# Side-chain substitutions in a minibinder against a Comamonadaceae protein

The target was a pyridoxamine 5'-phosphate oxidase putative domain-containing protein from Comamonadaceae.

Target sequence: MRIVNGTEAVFHAGEREAHRRFGVEELAREMQGTIAPQLSAGQARFMDAQAFCFITVREPSGALWSQVLPRVETPQGTYPLLAFGDARTFHFLADTERDARLLAGAGGAAGLVFVDFARGARLRVNGDLDVVDDAVLPGFRSPLGHRLMQLRVAQAYANCPARIVRMALPKE

Starting binder sequence: DNDEEEKEKALEEAKELKEEKKETRKSDDLSDAEKFEILKKIRIMLFELAENHGSKEIEKYYA

A model of the two together, with the target as the first chain:
């Protein structure tokens, strides 16, 4: 398994740079990319490295709902936060009871923020949210009481260090 | 520059990863969560290979 370009080296070197805990992101400038309609492999690696993320959905009422999206834990084990379909799609699990508001956001827009708090690096990913069949990811089977959700990426980009995150869904 | 040779090496690696996915799916010893983790890792590796080499042929191995 290999993280693309210099992003991995930057994150591992962060401990030696010593002065990053309060959010000046000189090294995050190397991650500043154009706003893209799909993920790079480096962005997928960054997302995969996080234990949780923040998600905002638009409810049917039009209101915004924001929450933490954690890994799913079951008696049979802990599932990864995400699975990736391709450069334009990724997936996560929603608990049918605890995450009912995420599920209600299906068919609408959603925005996610992934944060490396140690380095203050942040990636925002916006797109269209749906509930999909497990078969879209061959070999995956959702645990009981969960549904597979899909985000079709519309925008992916890095931002300045996150402190407190309130996510608004960007316009298309 | 040897772009064609590099693409052929990447395609060979992708084929090996595809076989690893098949073995993972067939395993009786892995839990669903373990399979999910392994298959996710392999897909990220395939994504990286396809991007690094601009190869639509490697993209066929994502599934």

All structures and effects on binding described here were computed, and none was tested experimentally.

## Variant 1

As far as predicted binding went, changing binder arginine 25 to lysine, leucine 39 to lysine, arginine 43 to leucine and isoleucine 44 to valine was strongly detrimental. In the starting design, which remained the baseline, Arg25 hydrogen-bonded to the backbone of target Pro138, and Ile44 lay against target Arg45, Asp48 and Phe84. Shorter side chains may have fallen short of these partners, but the variant could not be placed reliably.

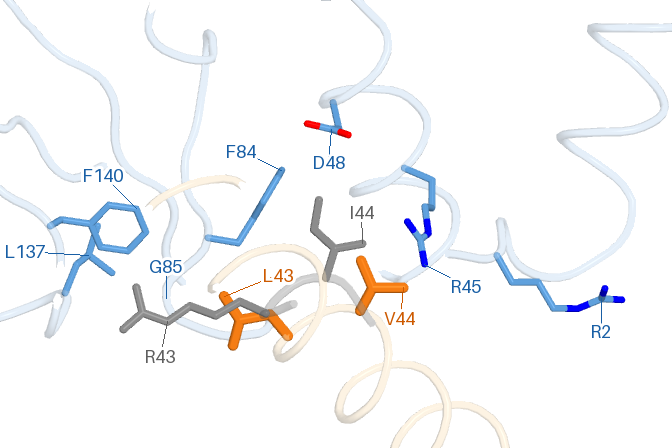
Binder Leu43 and Val44 near target Arg45, Asp48 and Phe84, overlaid on the baseline pose, with old side chains gray, new ones orange and target residues blue. The close-ups each come from a single predicted structure, whose polar contacts are dashed; the text goes by what most predictions agree on, which may be fewer bonds.

## Variant 2

Binder arginine 25 to methionine, phenylalanine 47 to isoleucine and tyrosine 62 to isoleucine — predicted call: much worse. Phe47 had covered target Leu39, Ser40, Ala41, Ala44 and Ala87, while Tyr62 touched target Asp86. Both rings were removed along with Arg25's hydrogen-bonding group, and no dependable pose emerged. The baseline stood.

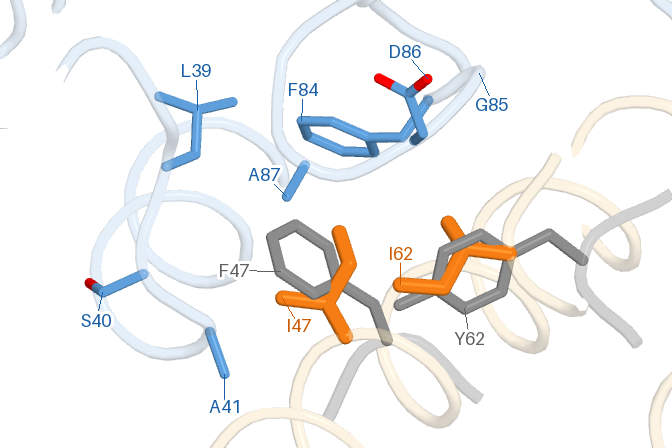
Binder Ile47 and Ile62 near target Ala41, Asp86 and Ala87.

## Variant 3

When binder arginine 25 to glutamine, alanine 33 to glutamate and leucine 39 to methionine were applied, predicted binding fell sharply. Ala33 had nestled against target Gly77 and Tyr79, where a longer, charged side chain might fit poorly. An uncertain pose left that idea unconfirmed, and the variant was discarded.

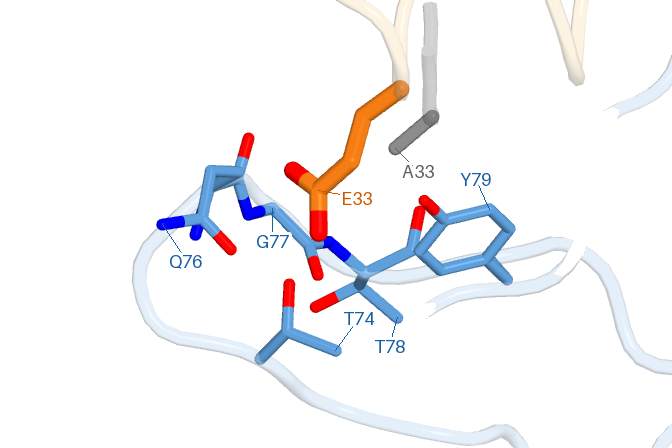
Binder Glu33 near target Gly77 and Tyr79, overlaid on the baseline pose.

## Variant 4

For predicted binding, changing binder lysine 22 to glutamate, arginine 43 to methionine and alanine 63 to asparagine was roughly neutral. Met43 settled against target Phe84, which arginine had only grazed, while positions 22 and 63 made no lasting contact. Binder Arg25 lost its hydrogen bond to target Pro138, perhaps offsetting the gain. The baseline was kept.

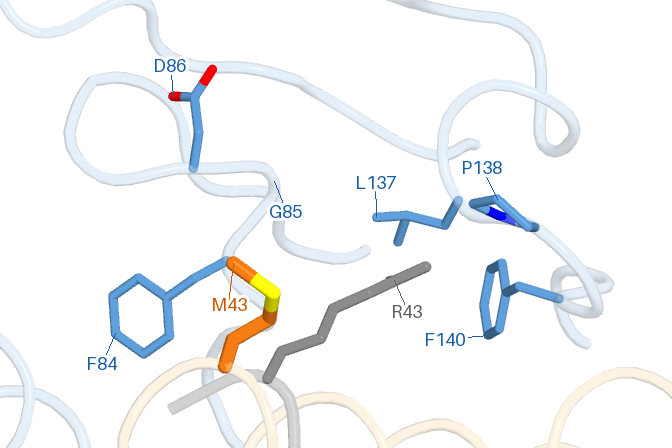
Binder Met43 near target Phe84, Leu137 and Pro138.

## Variant 5

Binder arginine 25 to phenylalanine, serine 31 to alanine, phenylalanine 36 to leucine and glutamate 48 to tyrosine — computed call: much worse. Glu48 had formed a salt bridge with target Arg45, which uncharged tyrosine could not reproduce, and Phe36 had rested on target Tyr79, Pro80, Ala83 and Phe140. With no trustworthy pose to apportion the damage, the variant was dropped.

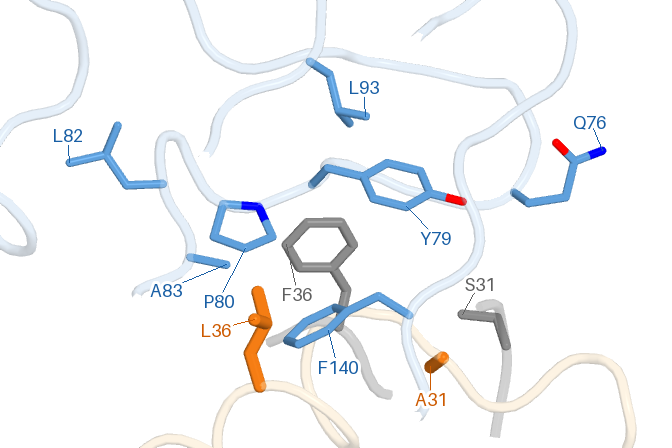
Binder Leu36 and Ala31 near target Gln76, Tyr79 and Phe140, overlaid on the baseline pose.

## Variant 6

With binder lysine 40 changed to tyrosine, arginine 43 to glutamate, glutamate 51 to lysine and alanine 63 to asparagine, expected binding went far down. Lys40 had paired with target Asp48, and Glu51 had hydrogen-bonded to the backbone of target Ala41. Removing those charged groups plausibly hurt, although the new complex was too uncertain to interpret. The baseline held.

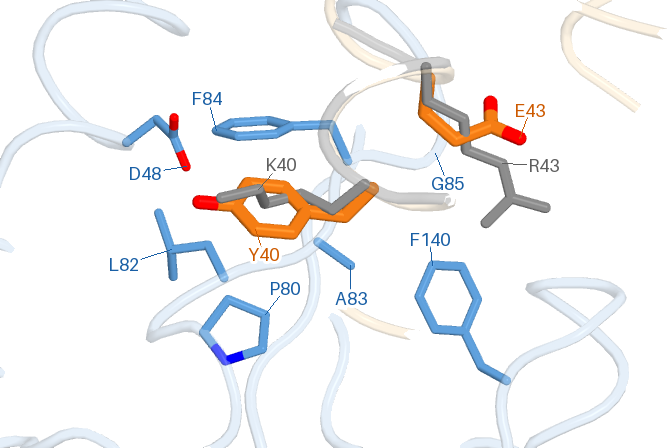
Binder Tyr40 and Glu43 near target Asp48 and Phe84, overlaid on the baseline pose.

## Variant 7

In terms of modeled binding, changing binder arginine 25 to isoleucine, aspartate 32 to valine, glutamate 37 to phenylalanine and isoleucine 44 to glutamine was highly detrimental. Asp32 had touched target Arg141, and Glu37 target Pro80. Polar glutamine may have suited target Phe84 less than isoleucine did, but no reliable placement was found, and nothing was retained.

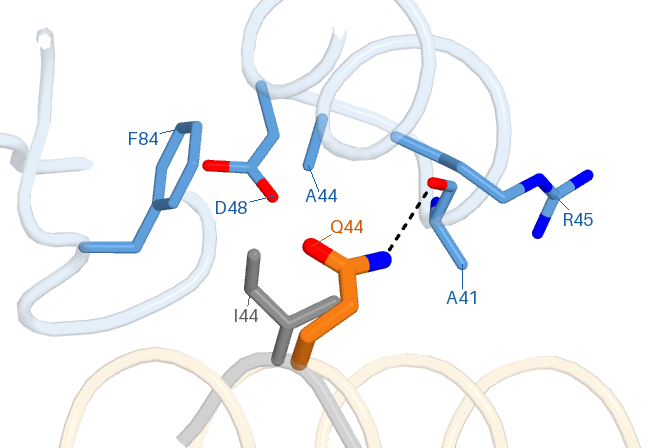
Binder Gln44 near target Arg45, Asp48 and Phe84.

## Variant 8

Binder glutamate 37 to lysine, glutamate 48 to glutamine and asparagine 52 to aspartate — predicted call: little difference. Lys37 still touched target Pro80, suggesting that this contact did not depend on charge. Gln48 replaced the salt bridge to target Arg45 with a hydrogen bond and stayed against target Ala41. Position 52 remained unengaged, and the baseline did not change.

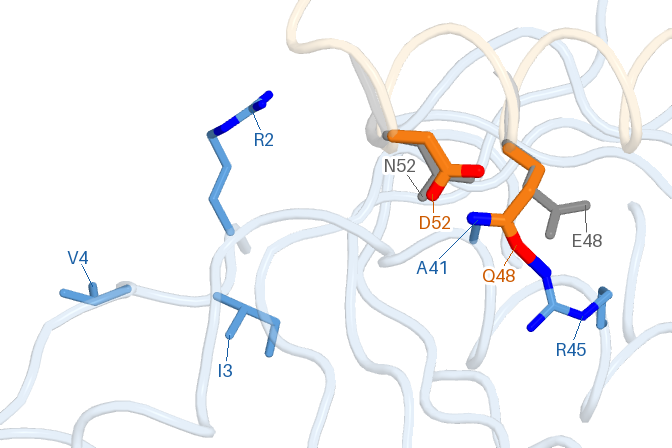
Binder Gln48 and Asp52 with target Ala41 and Arg45.

## Variant 9

Once binder leucine 39 to phenylalanine, phenylalanine 47 to arginine and glutamate 51 to phenylalanine were introduced, predicted binding dropped steeply. The substitutions put a charge where a ring had covered small target alanines, and a ring where a carboxylate had met the target backbone. Either could have been a mismatch, but the pose was unresolved and the variant was set aside.

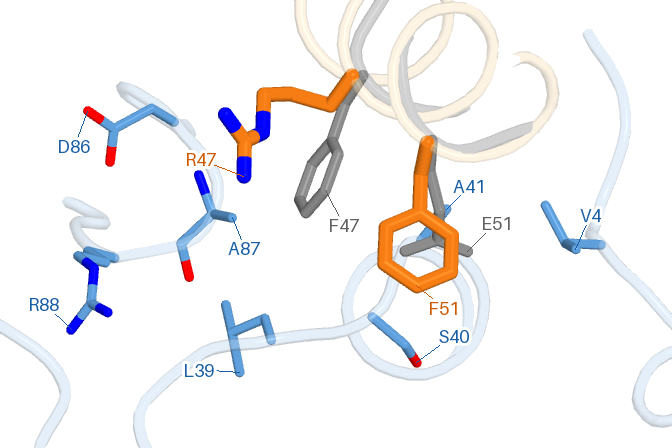
Binder Phe51 and Arg47 near target Ser40, Ala41 and Ala87, overlaid on the baseline pose.

## Variant 10

As for computed binding, changing binder arginine 25 to isoleucine, phenylalanine 36 to valine, leucine 39 to histidine and glutamate 48 to threonine was strongly detrimental. Ile25 touched target Pro138 without hydrogen-bonding, Val36 no longer reached target Ala83, and His39 gave up leucine's contact with target Gly139. Thr48 hydrogen-bonded to target Arg45 but left target Ala41. These small losses may have added up, and the baseline stayed.

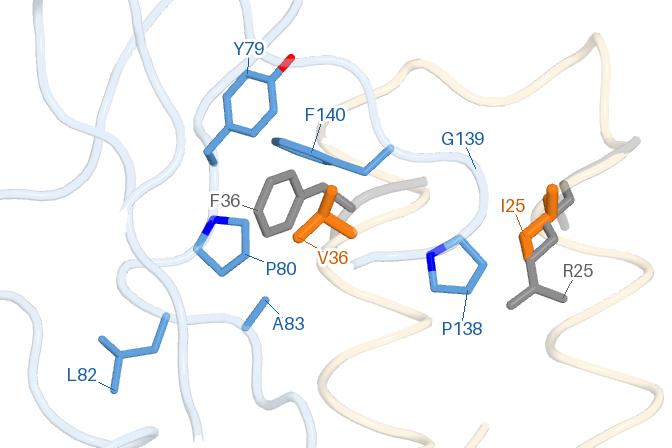
Binder Val36 and Ile25 near target Tyr79, Pro138 and Phe140.

## Variant 11

Binder leucine 39 to tryptophan, lysine 40 to methionine, phenylalanine 47 to lysine and glutamate 48 to tyrosine — modeled call: much worse. The binder lost the charges that had paired with target Asp48 and Arg45, and position 47 again carried a charge toward a largely nonpolar patch. No credible pose separated these possible causes, and the variant was rejected.

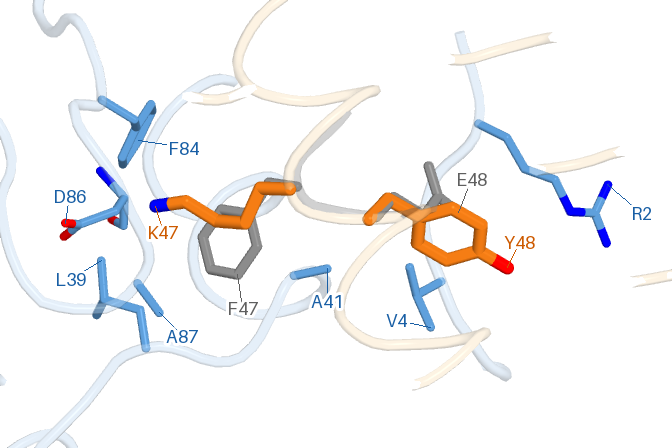
Binder Lys47 and Tyr48 near target Ala41 and Ala87, overlaid on the baseline pose.

## Variant 12

When binder threonine 24 to valine, lysine 41 to glutamate and alanine 50 to lysine were applied, predicted binding went up. None of these positions had made steady contact before. Glu41 now formed a salt bridge with target Arg45, despite lying near the like charge of target Asp48, and binder Lys40 gained contact with target Ala83 and Phe84. The new ion pair was the likeliest explanation, though it was not tested alone. This variant became the baseline.

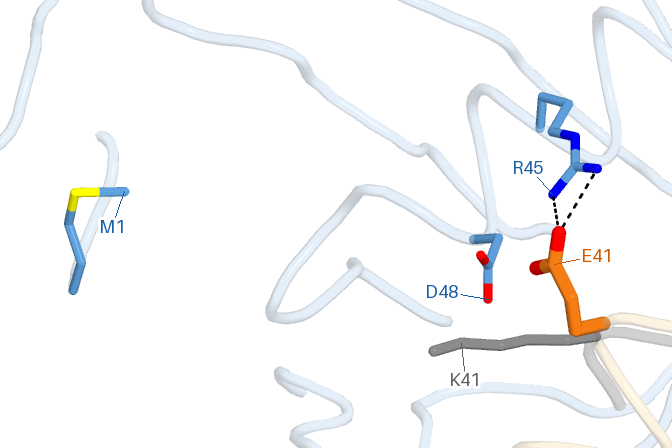
Binder Glu41 near target Arg45 and Asp48.

## Variant 13

Where predicted binding was concerned, changing binder glutamate 41 to aspartate, phenylalanine 47 to methionine, glutamate 51 to lysine and tyrosine 62 to phenylalanine was very detrimental. Aspartate may have been too short to reach target Arg45, and a lysine side chain could not accept a hydrogen bond from target Ala41. The pose was unreliable, and variant 12 remained the baseline.

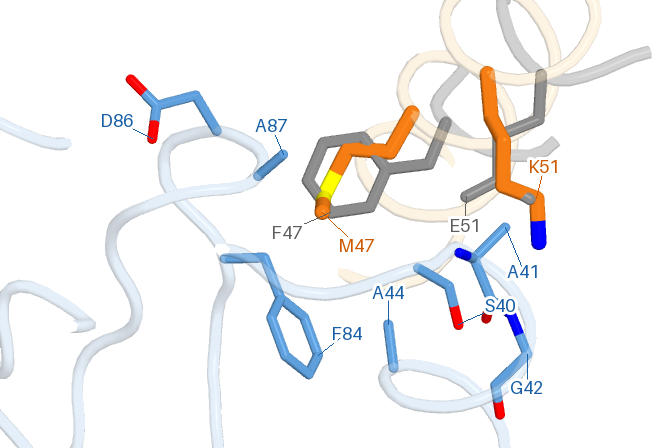
Binder Met47 and Lys51 near target Ser40, Ala41 and Ala87, overlaid on the baseline pose.

## Variant 14

Binder serine 31 to alanine, leucine 39 to valine, glutamate 48 to proline and alanine 63 to glutamine — expected call: much worse. Only Glu48 had been firmly engaged, with target Ala41 and Arg45. Proline removed its charge and probably disturbed the binder's second helix, although the model was too uncertain to show this. The baseline was unchanged.

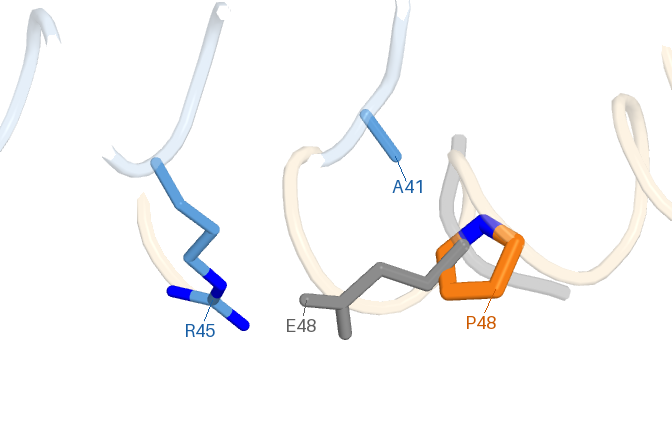
Binder Pro48 near target Ala41 and Arg45, overlaid on the baseline pose.

## Variant 15

With binder aspartate 3 changed to threonine, arginine 43 to methionine and glutamate 51 to aspartate, computed binding rose. Met43 again met target Phe84, and the shorter Asp51 kept the hydrogen bond to the backbone of target Ala41. Thr3 made no stable contact. Binder Ile44 gained target Ala44, while binder Arg25 lost its hydrogen bond. Since Met43 had also appeared in the neutral variant 4, it could not simply be given the credit. All three substitutions entered the baseline.

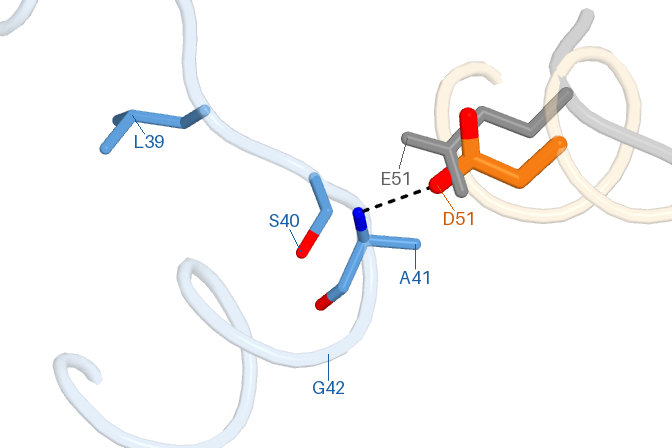
Binder Asp51 near target Ser40 and Ala41.

## Variant 16

As far as modeled binding went, changing binder aspartate 32 to proline, lysine 35 to glutamine and aspartate 51 back to glutamate was strongly detrimental. Asp32 and Lys35 had only brushed the target loop around Gly139, and Glu51 had been tolerated earlier. The old contacts thus explained little, no convincing new pose appeared, and variant 15 stayed the baseline.

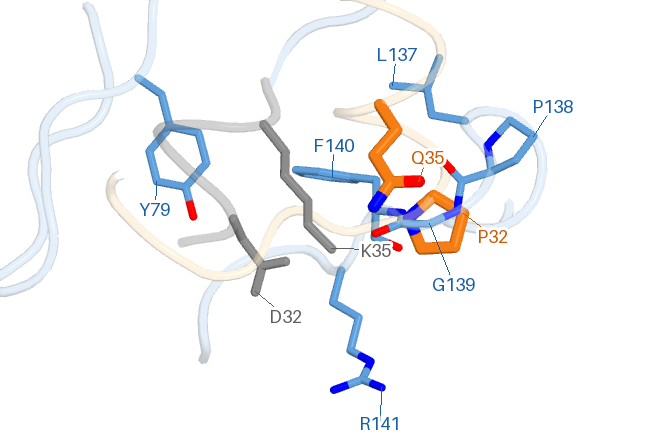
Binder Pro32 and Gln35 near target Gly139 and Arg141, overlaid on the baseline pose.

## Variant 17

Binder aspartate 32, alanine 33 and lysine 50 each to proline, and tyrosine 62 to phenylalanine — predicted call: much worse. Pro33 added contact with target Gln76, and Phe62 with target Ala87. However, binder Asp51 lost its hydrogen bond to target Ala41, and binder Ile44 left target Ala44. Proline at 50 may have distorted the helix carrying both residues. The variant was not kept.

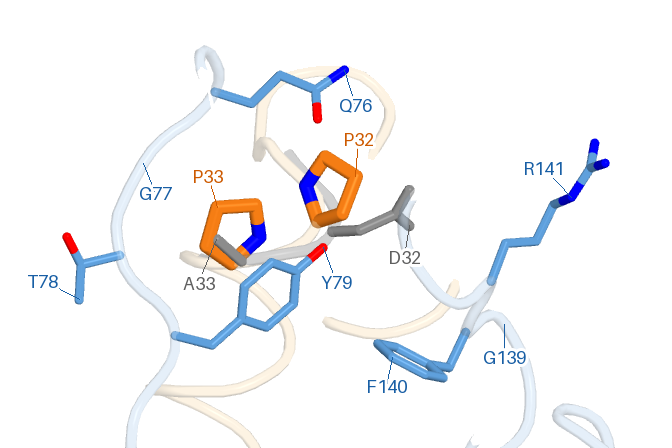
Binder Pro33 and Pro32 near target Gln76, Gly77 and Tyr79.

## Variant 18

When binder aspartate 32 to glutamine, alanine 33 to valine and phenylalanine 47 to valine were applied, expected binding fell sharply. Gln32 gained a hydrogen bond to the backbone of target Arg141, and Val33 kept alanine's partners. Val47 touched target Ser40 but lost target Ala44, Phe84 and Asp86, so it may have been too small for its site. The baseline stood.

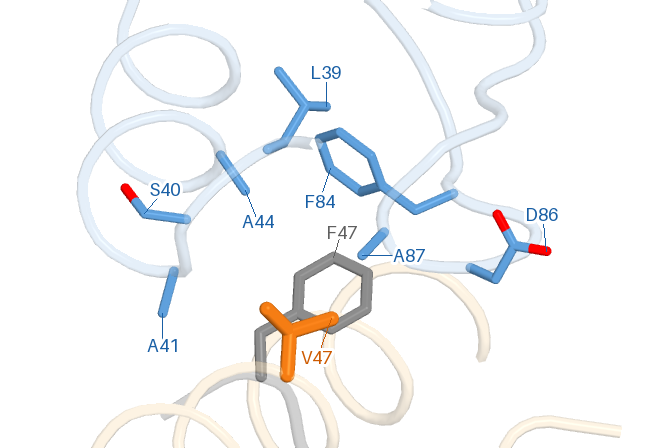
Binder Val47 near target Ala41, Phe84 and Ala87.

## Variant 19

For predicted binding, changing binder phenylalanine 36 to glutamate, isoleucine 38 to lysine, phenylalanine 47 to leucine and asparagine 52 to aspartate was beneficial. Glu36 still lay against target Tyr79, Pro80 and Phe140, and Leu47 against target Ala41, Asp86 and Ala87, though each covered less than phenylalanine had. Lys38 and Asp52 made no steady contact. Binder Arg25 regained its hydrogen bond to target Pro138, and binder Ser31 formed one to the backbone of target Gln76. These bonds may have helped, but no single substitution could be credited. The variant became the baseline.

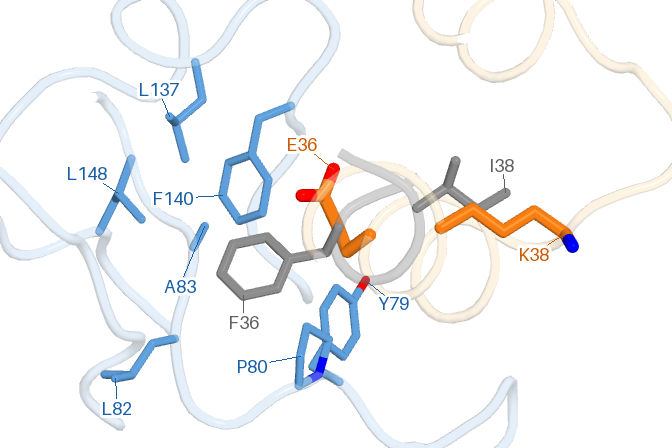
Binder Glu36 and Lys38 with target Tyr79, Pro80 and Phe140.

## The resulting design

Variant 19, which also carried the substitutions of variants 12 and 15, was the best overall. It was predicted to bind far better than the starting design, with a confidently modeled interface.

Final binder sequence: DNTEEEKEKALEEAKELKEEKKEVRKSDDLSDAEKEEKLKEIMIMLLELKDDHGSKEIEKYYA

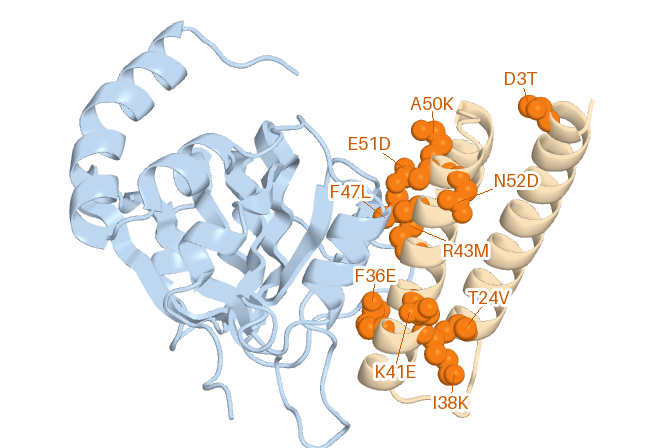
The final complex, with the target pale blue, the binder pale orange and side chains that differ from the start as orange spheres.

## What the predictions favored

The binder's second helix carried most of the interface. The predictions favored complementary charges at its center: binder Lys40 opposite target Asp48, and binder Glu41 and Glu48 opposite target Arg45, although glutamine was tolerated at 48. Beside them, nonpolar binder Met43 and Ile44 covered target Phe84.

Binder position 47 suited leucine or phenylalanine against target Ala41 and Ala87, while position 51 suited a carboxylate that could accept a hydrogen bond from the Ala41 backbone. At the helix's other end, small Ala33 and either glutamate or phenylalanine at 36 met target Tyr79. Binder Arg25, Ser31 and Tyr62 secured the edges at target Pro138, Gln76 and Asp86.

The predictions argued against prolines in the second helix, positive or β-branched side chains at 47, and replacing binder Arg25, Leu39, Lys40 or Tyr62. Each of those changes came with others, so these cautions applied to combinations and did not establish the effect of any one substitution.